The starting design was a minibinder of 73 residues, set against a putative transcriptional regulator from Cyanobacteriota, which it met mainly with its third and fourth helices. All the structures were computed, and every gain or loss in binding was a prediction, with no measurement behind it.

Target sequence: MLANTSEPLLIGKVQKLSGVPIRTIRYYETLGIIKPLGRTESGYRKFSQDILARLSFIKRAQKLGLSLQEIGSILQVYDDGEAPCDQIHYQLENKILEIEKQIQNLQVLQNELKELLLGWKSVSNKPSNMICPNIQKN

Starting design: MEKEIIKALKEENYERVKEIVRNYLKNFISEERVEKFEKLLKKMYKDFLEDGGEDVIDNFLYVLEERMAKAIQ

In silico complex, binder last:
């Protein structure tokens, strides 16, 4: 917190303090995930100091694998004055299950490759209707 | 125009930015409206100097294009 807590932040200062690029900040606004306090007379976006915590949350949630749509839903609950913790918990549980399924699928593939290599046979003379019998099964 | 404005912003030369913008706008709107836009441009440049981030020139161009489009309509 380097800026005055009551003073609005221009978008460049938000970028400097949050590490989020200005283009990304503008994009989040188009999605409704963040909202400026308003604009300067010339058209520059102004933000309250709490934008920094909000951006920090968005970055962390993306790192955990949540989509911007999911993040938007969470923030809507928060903006409506409710605690979004149960929704977040549910979404993270689903992410874990999704990841577990992906791990299982990769383990199946890994085992299939191991079996192919264990049964691998030298091929010197095969019909032109197969590229590799070891993969294509006779 | 854009390259010339970028150069002028890097040189902190507001008078050159003003000249470039005025010459562009006079082809689309009356001199009275150009003068009103110039007052806005001066405020925009003040915000540019206070903006402080890494992409300040890009953001100035973004704001400038948005406001010029409104002024031309």
């Amino acid at each position: 917190m380097l800026a005055n807590t009551s003073e609005p932040l221009l978008i460049g200062k938000v970028q400097k303090l949050s590490g989020v690029p200005i283009r990304t900040i503008r994009y989040y606004e188009t999605l409704g995930i963040i909202k400026p306090l308003g604009r300067t007379e010339s058209g520059y976006r102004k933000f309250s100091q709490d934008i920094l915590a909000r951006l920090s949350f968005i970055k962390r949630a993306q790192k955990l694998g949540l989509s911007l749509q999911e993040i938007g839903s969470i923030l809507q609950v928060y903006d409506d004055g409710e605690a979004p913790c149960d929704q977040i918990h549910y979404q993270l549980e689903n992410k874990i299950l999704e990841i577990e399924k992906q791990i299982q699928n990769l383990q199946v593939l890994q085992n299939e490759l191991k079996e192919l290599l264990l049964g691998w046979k030298s091929v010197s003379n095969k019909p032109s209707n197969m590229i590799c019998p070891n993969i294509q099964k006779n | 125009m854009e390259k010339e404005i970028i150069k002028a912003l890097k040189e902190e030369n507001y008078e050159r930015v003003k000249e470039i913008v005025r010459n562009y706008l006079k082809n689309f709107i009356s001199e009275e409206r150009v003068e009103k836009f110039e007052k806005l441009l001066k405020k925009m440049y003040k915000d540019f100097l206070e903006d402080g981030g890494e992409d300040v020139i890009d953001n100035f161009l973004y704001v400038l294009e948005e406001r010029m489009a409104k002024a031309i309509q």

On the binder's third helix, Leu40, Lys43 and Met44 lay against the target's Glu41–Ser42 loop, Asp47 hydrogen-bonded to target Thr40 and Ser42, and Asp51 reached the backbone at target Gly12 and Lys13. On the fourth, Asn59 and Tyr62 met target Arg26, Val63 covered target Gly43 and Tyr44, and Glu66 and Arg67 made polar contacts further along. Each candidate was compared with the template, meaning the best design up to that point.

The first candidate, F48Y, left predicted affinity essentially unchanged. Phe48, on the binder's third helix, only grazed target Tyr44, and tyrosine did the same. The added hydroxyl seemed to offer little, and the template stayed.

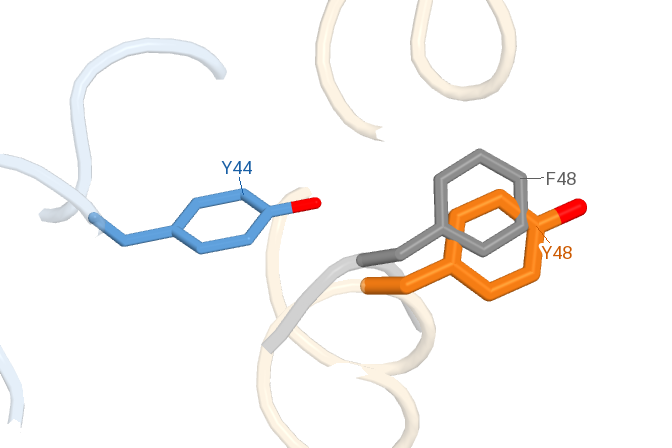
F48Y beside target Tyr44, with the old side chain in gray, the new one in orange and the target's residues in blue. Throughout, dashed lines are the polar contacts of just the one model drawn; the text goes by what most predictions agree on, which may be fewer bonds.

D51E/F60V/E66L ranked far worse, with no reliable placement on the target. Lengthening Asp51 may have spoiled its fit to the target backbone at Gly12. But the binder also gave up an aromatic ring near target Tyr44 and Glu66's salt bridge to target Arg39, so the cause was unresolved.

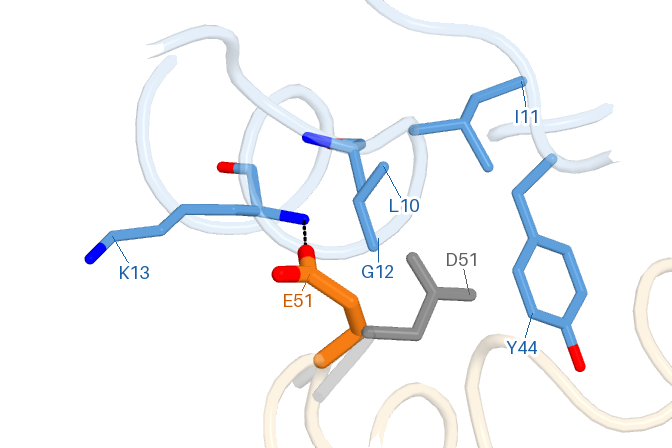
D51E with target Leu10, Ile11, Gly12, Lys13 and Tyr44.

With D58E, predicted binding was stronger. Asp58, on the binder's fourth helix, had no lasting contact, whereas glutamate formed a salt bridge with target Arg26. One extra methylene apparently brought the negative charge within reach. This candidate became the template.

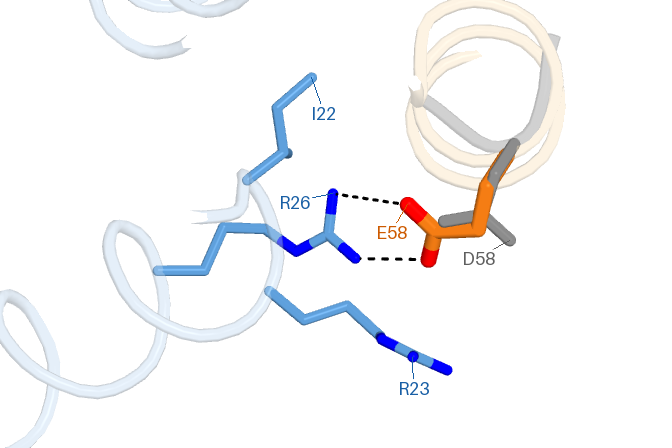
D58E with target Ile22, Arg23 and Arg26.

Next came N59P, and predicted affinity decreased sharply. Binder Asn59 had rested on target Ile22 and hydrogen-bonded to Arg26. Proline can neither make that side-chain bond nor donate a backbone hydrogen bond, which may have mattered in this template. No convincing complex emerged.

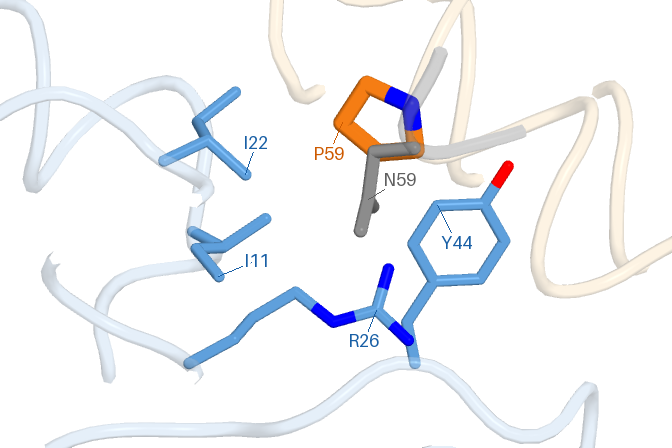
N59P with target Ile11, Ile22, Arg26 and Tyr44.

N27K/E66I/R67Q increased predicted affinity. Binder position 27, on the second helix, stayed out of contact, and Ile66 gave up the salt bridge to target Arg39. Gln67 kept arginine's hydrogen bond to the target's Ser42 backbone but lost the one to Glu41. Elsewhere, binder Asp51 gained a bond to the backbone of target Ile11. These contacts did not readily explain the gain, and all three mutations went forward together.

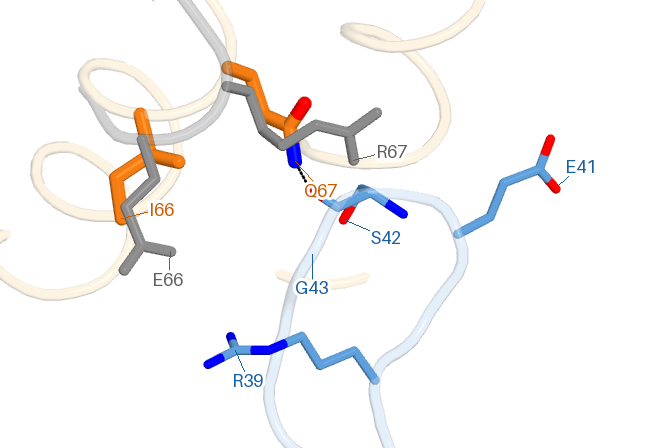
R67Q and E66I with target Arg39, Glu41, Ser42 and Gly43.

For D47E/D51N/N59D, predicted binding was much weaker and the position on the target uncertain. Binder Asp47 had fitted among target Leu10, Thr40, Ser42 and Tyr44, where glutamate might have been too long. Asn51 removed a charge beside the target backbone, and Asp59 added one beside target Ile22. Any of these could have contributed.

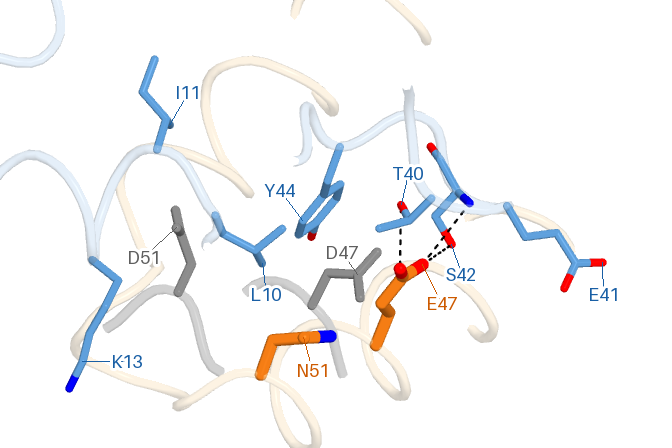
D47E and D51N with target Leu10, Ile11, Lys13, Thr40, Glu41, Ser42 and Tyr44.

N59P, tried on the updated template, again ranked far worse. No dependable arrangement replaced the contacts of binder Asn59 with target Ile22 and Arg26. The newly adopted mutations had evidently not made room for proline.

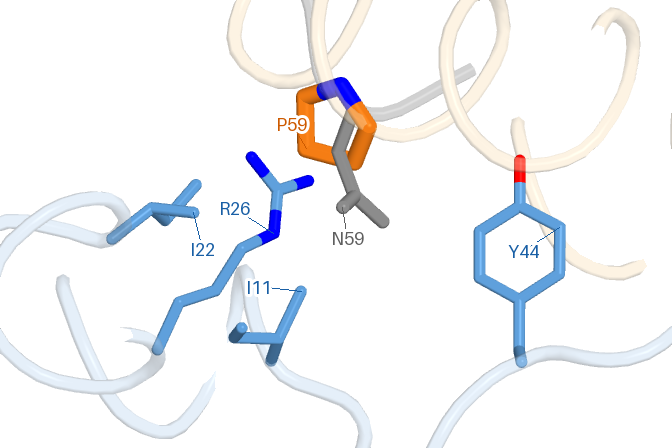
N59P with target Ile11, Ile22, Arg26 and Tyr44.

L40F/E50P/E58Q brought a large decrease in predicted affinity and no settled binding position. Phe40 added bulk where the binder's leucine had touched target Ser42. Pro50 replaced a glutamate lying on target Leu10 and could have distorted the third helix, while neutral Gln58 could not keep the salt bridge to target Arg26.

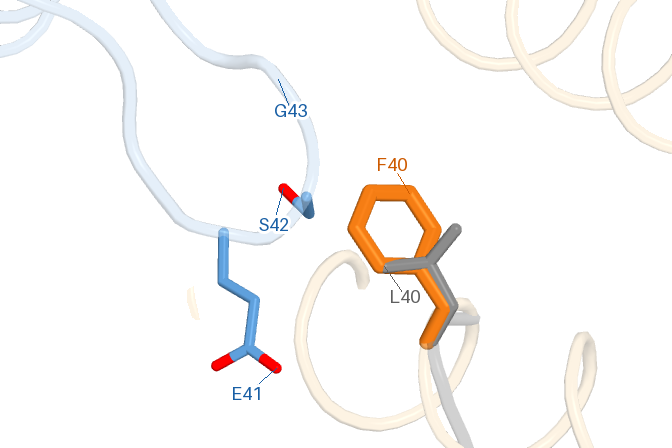
L40F, laid onto the earlier design's pose, with target Glu41, Ser42 and Gly43.

K43E/E50R/F60I also ranked far worse, and could not be placed with confidence. Binder Lys43 had paired with target Glu41, so reversing its charge plausibly turned attraction into repulsion. The candidate also reversed the charge beside target Leu10 and removed the binder's Phe60 ring, leaving the blame shared.

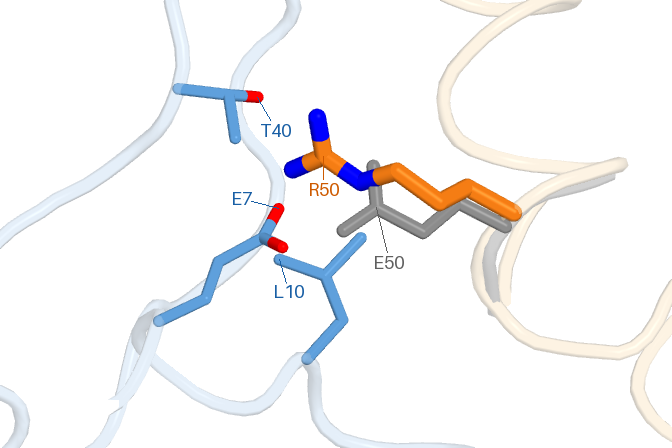
E50R with target Glu7, Leu10 and Thr40.

F48S weakened predicted binding. Serine, like phenylalanine, hardly reached target Tyr44, but the binder's other contacts shifted. Glu54 and Asp55 gained hydrogen bonds to target Gln15, while Glu50 and Asp51 left target Leu10 and Asp51 lost its bond to Ile11. Since tyrosine had been tolerated, a ring here probably supported the surrounding interface.

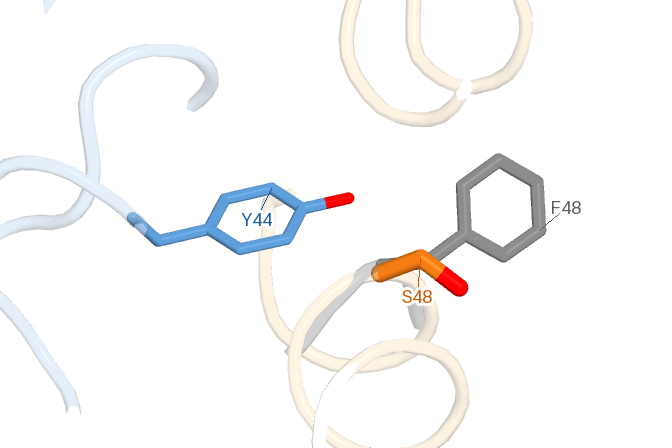
F48S beside target Tyr44.

With M44T/D47L/E50Y, predicted affinity fell steeply and no clear complex formed. Leucine could not reproduce the hydrogen bonds from binder Asp47 to target Thr40 and Ser42, a plausible cost. Thr44 also shortened a side chain resting on target Ser42, and Tyr50 put a large ring where glutamate had met target Leu10.

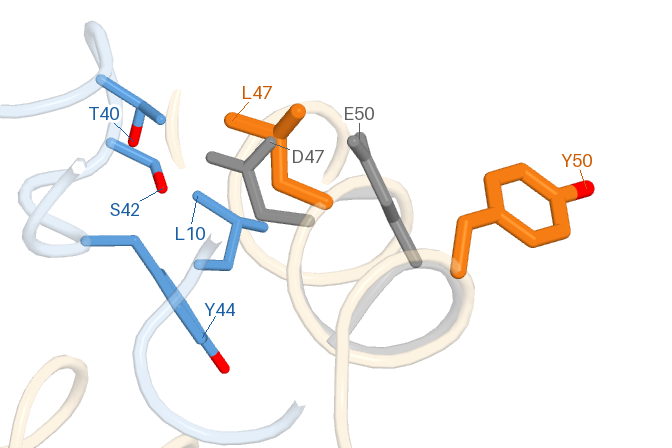
D47L and E50Y, laid onto the earlier design's pose, with target Leu10, Thr40, Ser42 and Tyr44.

E50Q/Y62F/Q67E gave far weaker predicted binding, with no trustworthy placement. The binder lost a charge beside target Leu10 and a hydroxyl from the ring lying on target Arg26. Glu67, unlike glutamine, could not donate a side-chain hydrogen bond to the target's Ser42 backbone. Modest as each mutation looked, the combination was not tolerated.

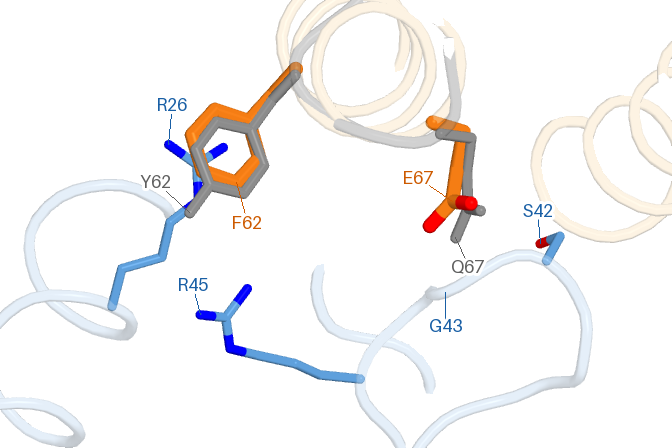
Y62F and Q67E with target Arg26, Ser42, Gly43 and Arg45.

D51N/N59E/V63I ranked much worse and found no consistent position. Asn51 swapped a carboxylate for an amide against the target's Ile11–Gly12 backbone, Glu59 put a charge near target Ile22, and Ile63 may have crowded target Gly43 and Tyr44. D51N had now appeared in two poor candidates, though always alongside an acid at binder position 59.

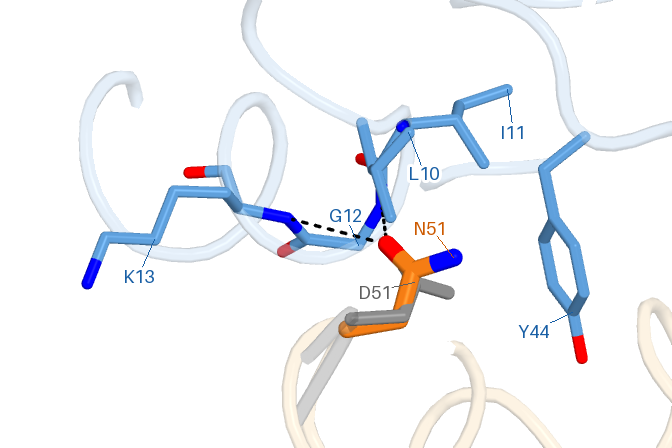
D51N with target Leu10, Ile11, Gly12, Lys13 and Tyr44.

For E12G/E50D/N59P, predicted affinity increased. Pro59 gave up asparagine's hydrogen bond to target Arg26 and nestled against target Ile11, Ile22 and Tyr44, a hydrophobic patch suited to its ring. Asp50 no longer touched target Leu10, but its backbone bonded to target Lys13. Binder Asp51 traded its bond to target Ile11 for one to the Lys13 backbone and settled against Gly12, while binder Val56 moved from target Ile22 to Gly12. The binder's own Gly12, in a loop, made no contact.

Proline alone had twice ranked far worse, so its fit here presumably depended on one or both companion mutations. All three entered the template.

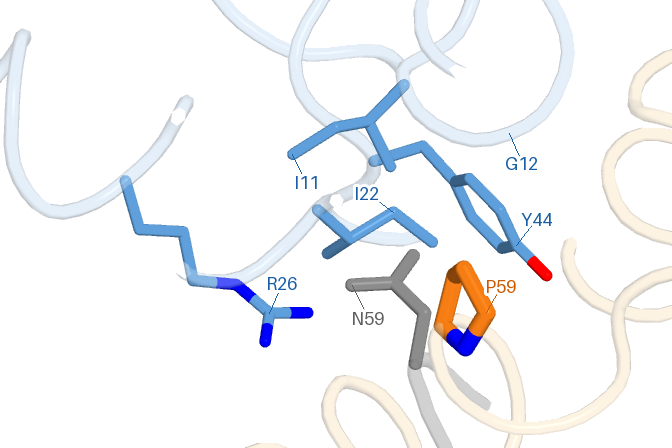
N59P with target Ile11, Gly12, Ile22, Arg26 and Tyr44.

L40I/D47H/E58A made predicted binding far weaker, leaving the complex poorly defined. Histidine put a ring into binder Asp47's close polar fit with target Thr40 and Ser42, and Ala58 removed the acid facing target Arg26. Ile40 also changed the shape presented to target Ser42.

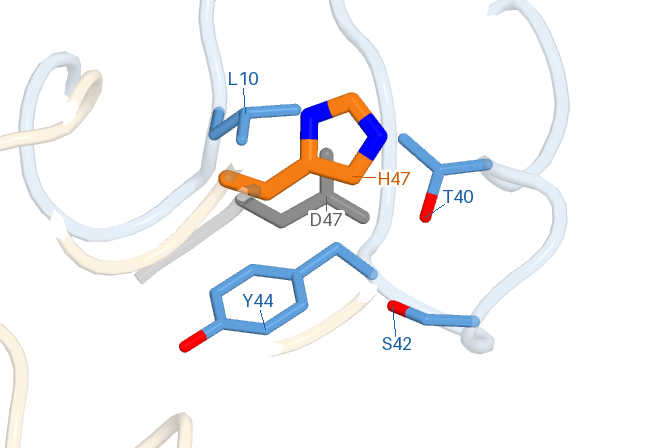
D47H, laid onto the earlier design's pose, with target Leu10, Thr40, Ser42 and Tyr44.

F60Y caused a large drop in predicted affinity, with no credible placement. Binder Phe60 had bonded to target Tyr44 through its backbone, which tyrosine shares, so that contact did not explain the result. Perhaps the ring occupied a snug, nonpolar space that could not take a hydroxyl.

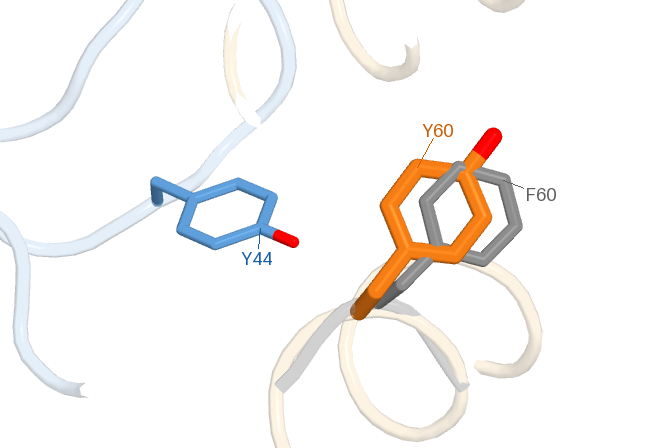
F60Y beside target Tyr44.

R33K/L61I/I66E ranked worse. Binder positions 33 and 61 stayed clear of the target. Glu66 restored the salt bridge to target Arg39, but binder Glu58 lost its bridge to target Arg26. That may have been a poor exchange, although the other mutations could have acted through the binder's fold.

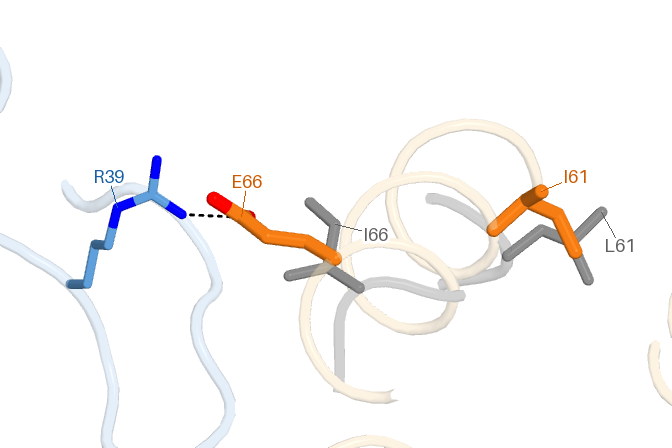
I66E and L61I with target Arg39.

With D47V/E58A/Q67K, predicted affinity decreased greatly and the placement was again unreliable. Valine lacked binder Asp47's means of bonding to target Thr40 and Ser42, and alanine could not pair with target Arg26. Lys67 replaced the amide that had bonded to the target's Ser42 backbone. The template stayed.

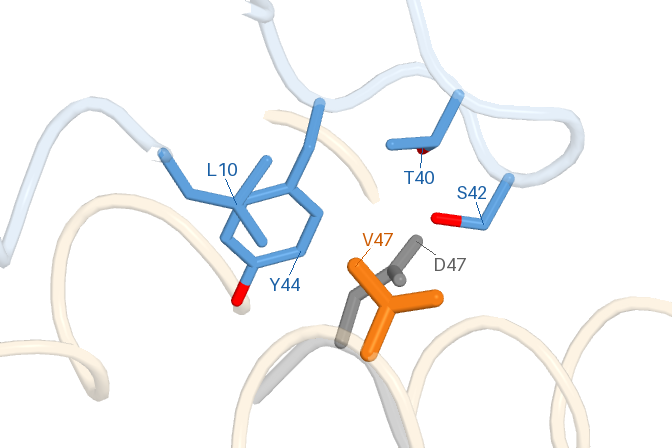
D47V, laid onto the earlier design's pose, with target Leu10, Thr40, Ser42 and Tyr44.

The best design therefore carried E12G/N27K/E50D/D58E/N59P/E66I/R67Q. It ranked far better than the start, and its interface was predicted with confidence.

Final design: MEKEIIKALKEGNYERVKEIVRNYLKKFISEERVEKFEKLLKKMYKDFLDDGGEDVIEPFLYVLEIQMAKAIQ

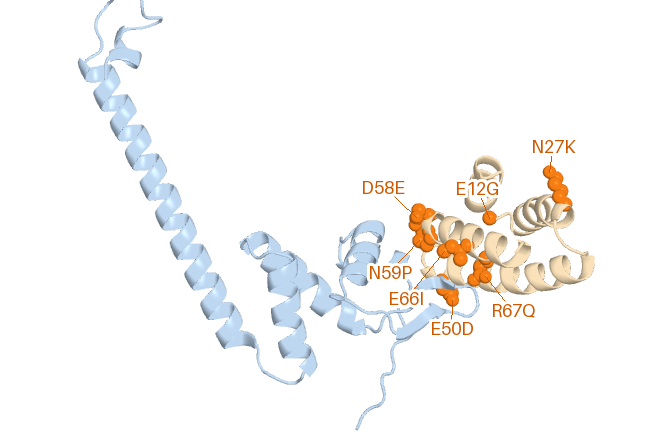
The final complex, with the target in pale blue, the binder in pale orange and the side chains that differ from the start as orange spheres.

For this target, the predictions favored short acids on the binder's third helix: Asp47 for target Thr40 and Ser42, and Asp51 for the target backbone at Gly12 and Lys13. Every candidate replacing either ranked far worse, though always with other mutations present. The target's Glu41–Ser42 loop was served by a positive Lys43, nonpolar Leu40 and Met44, and the amide of Gln67.

On the binder's fourth helix, they favored the reach of Glu58 toward target Arg26, with Tyr62 lying against the same arginine and a compact Val63 over target Gly43 and Tyr44. Pro59 suited the hydrophobic patch at target Ile11, Ile22 and Tyr44, but only in the company of E12G/E50D. A salt bridge to target Arg39 appeared dispensable. The clearest things to avoid were that proline on its own, a hydroxyl on the binder's Phe60, and serine in place of the ring at binder position 48.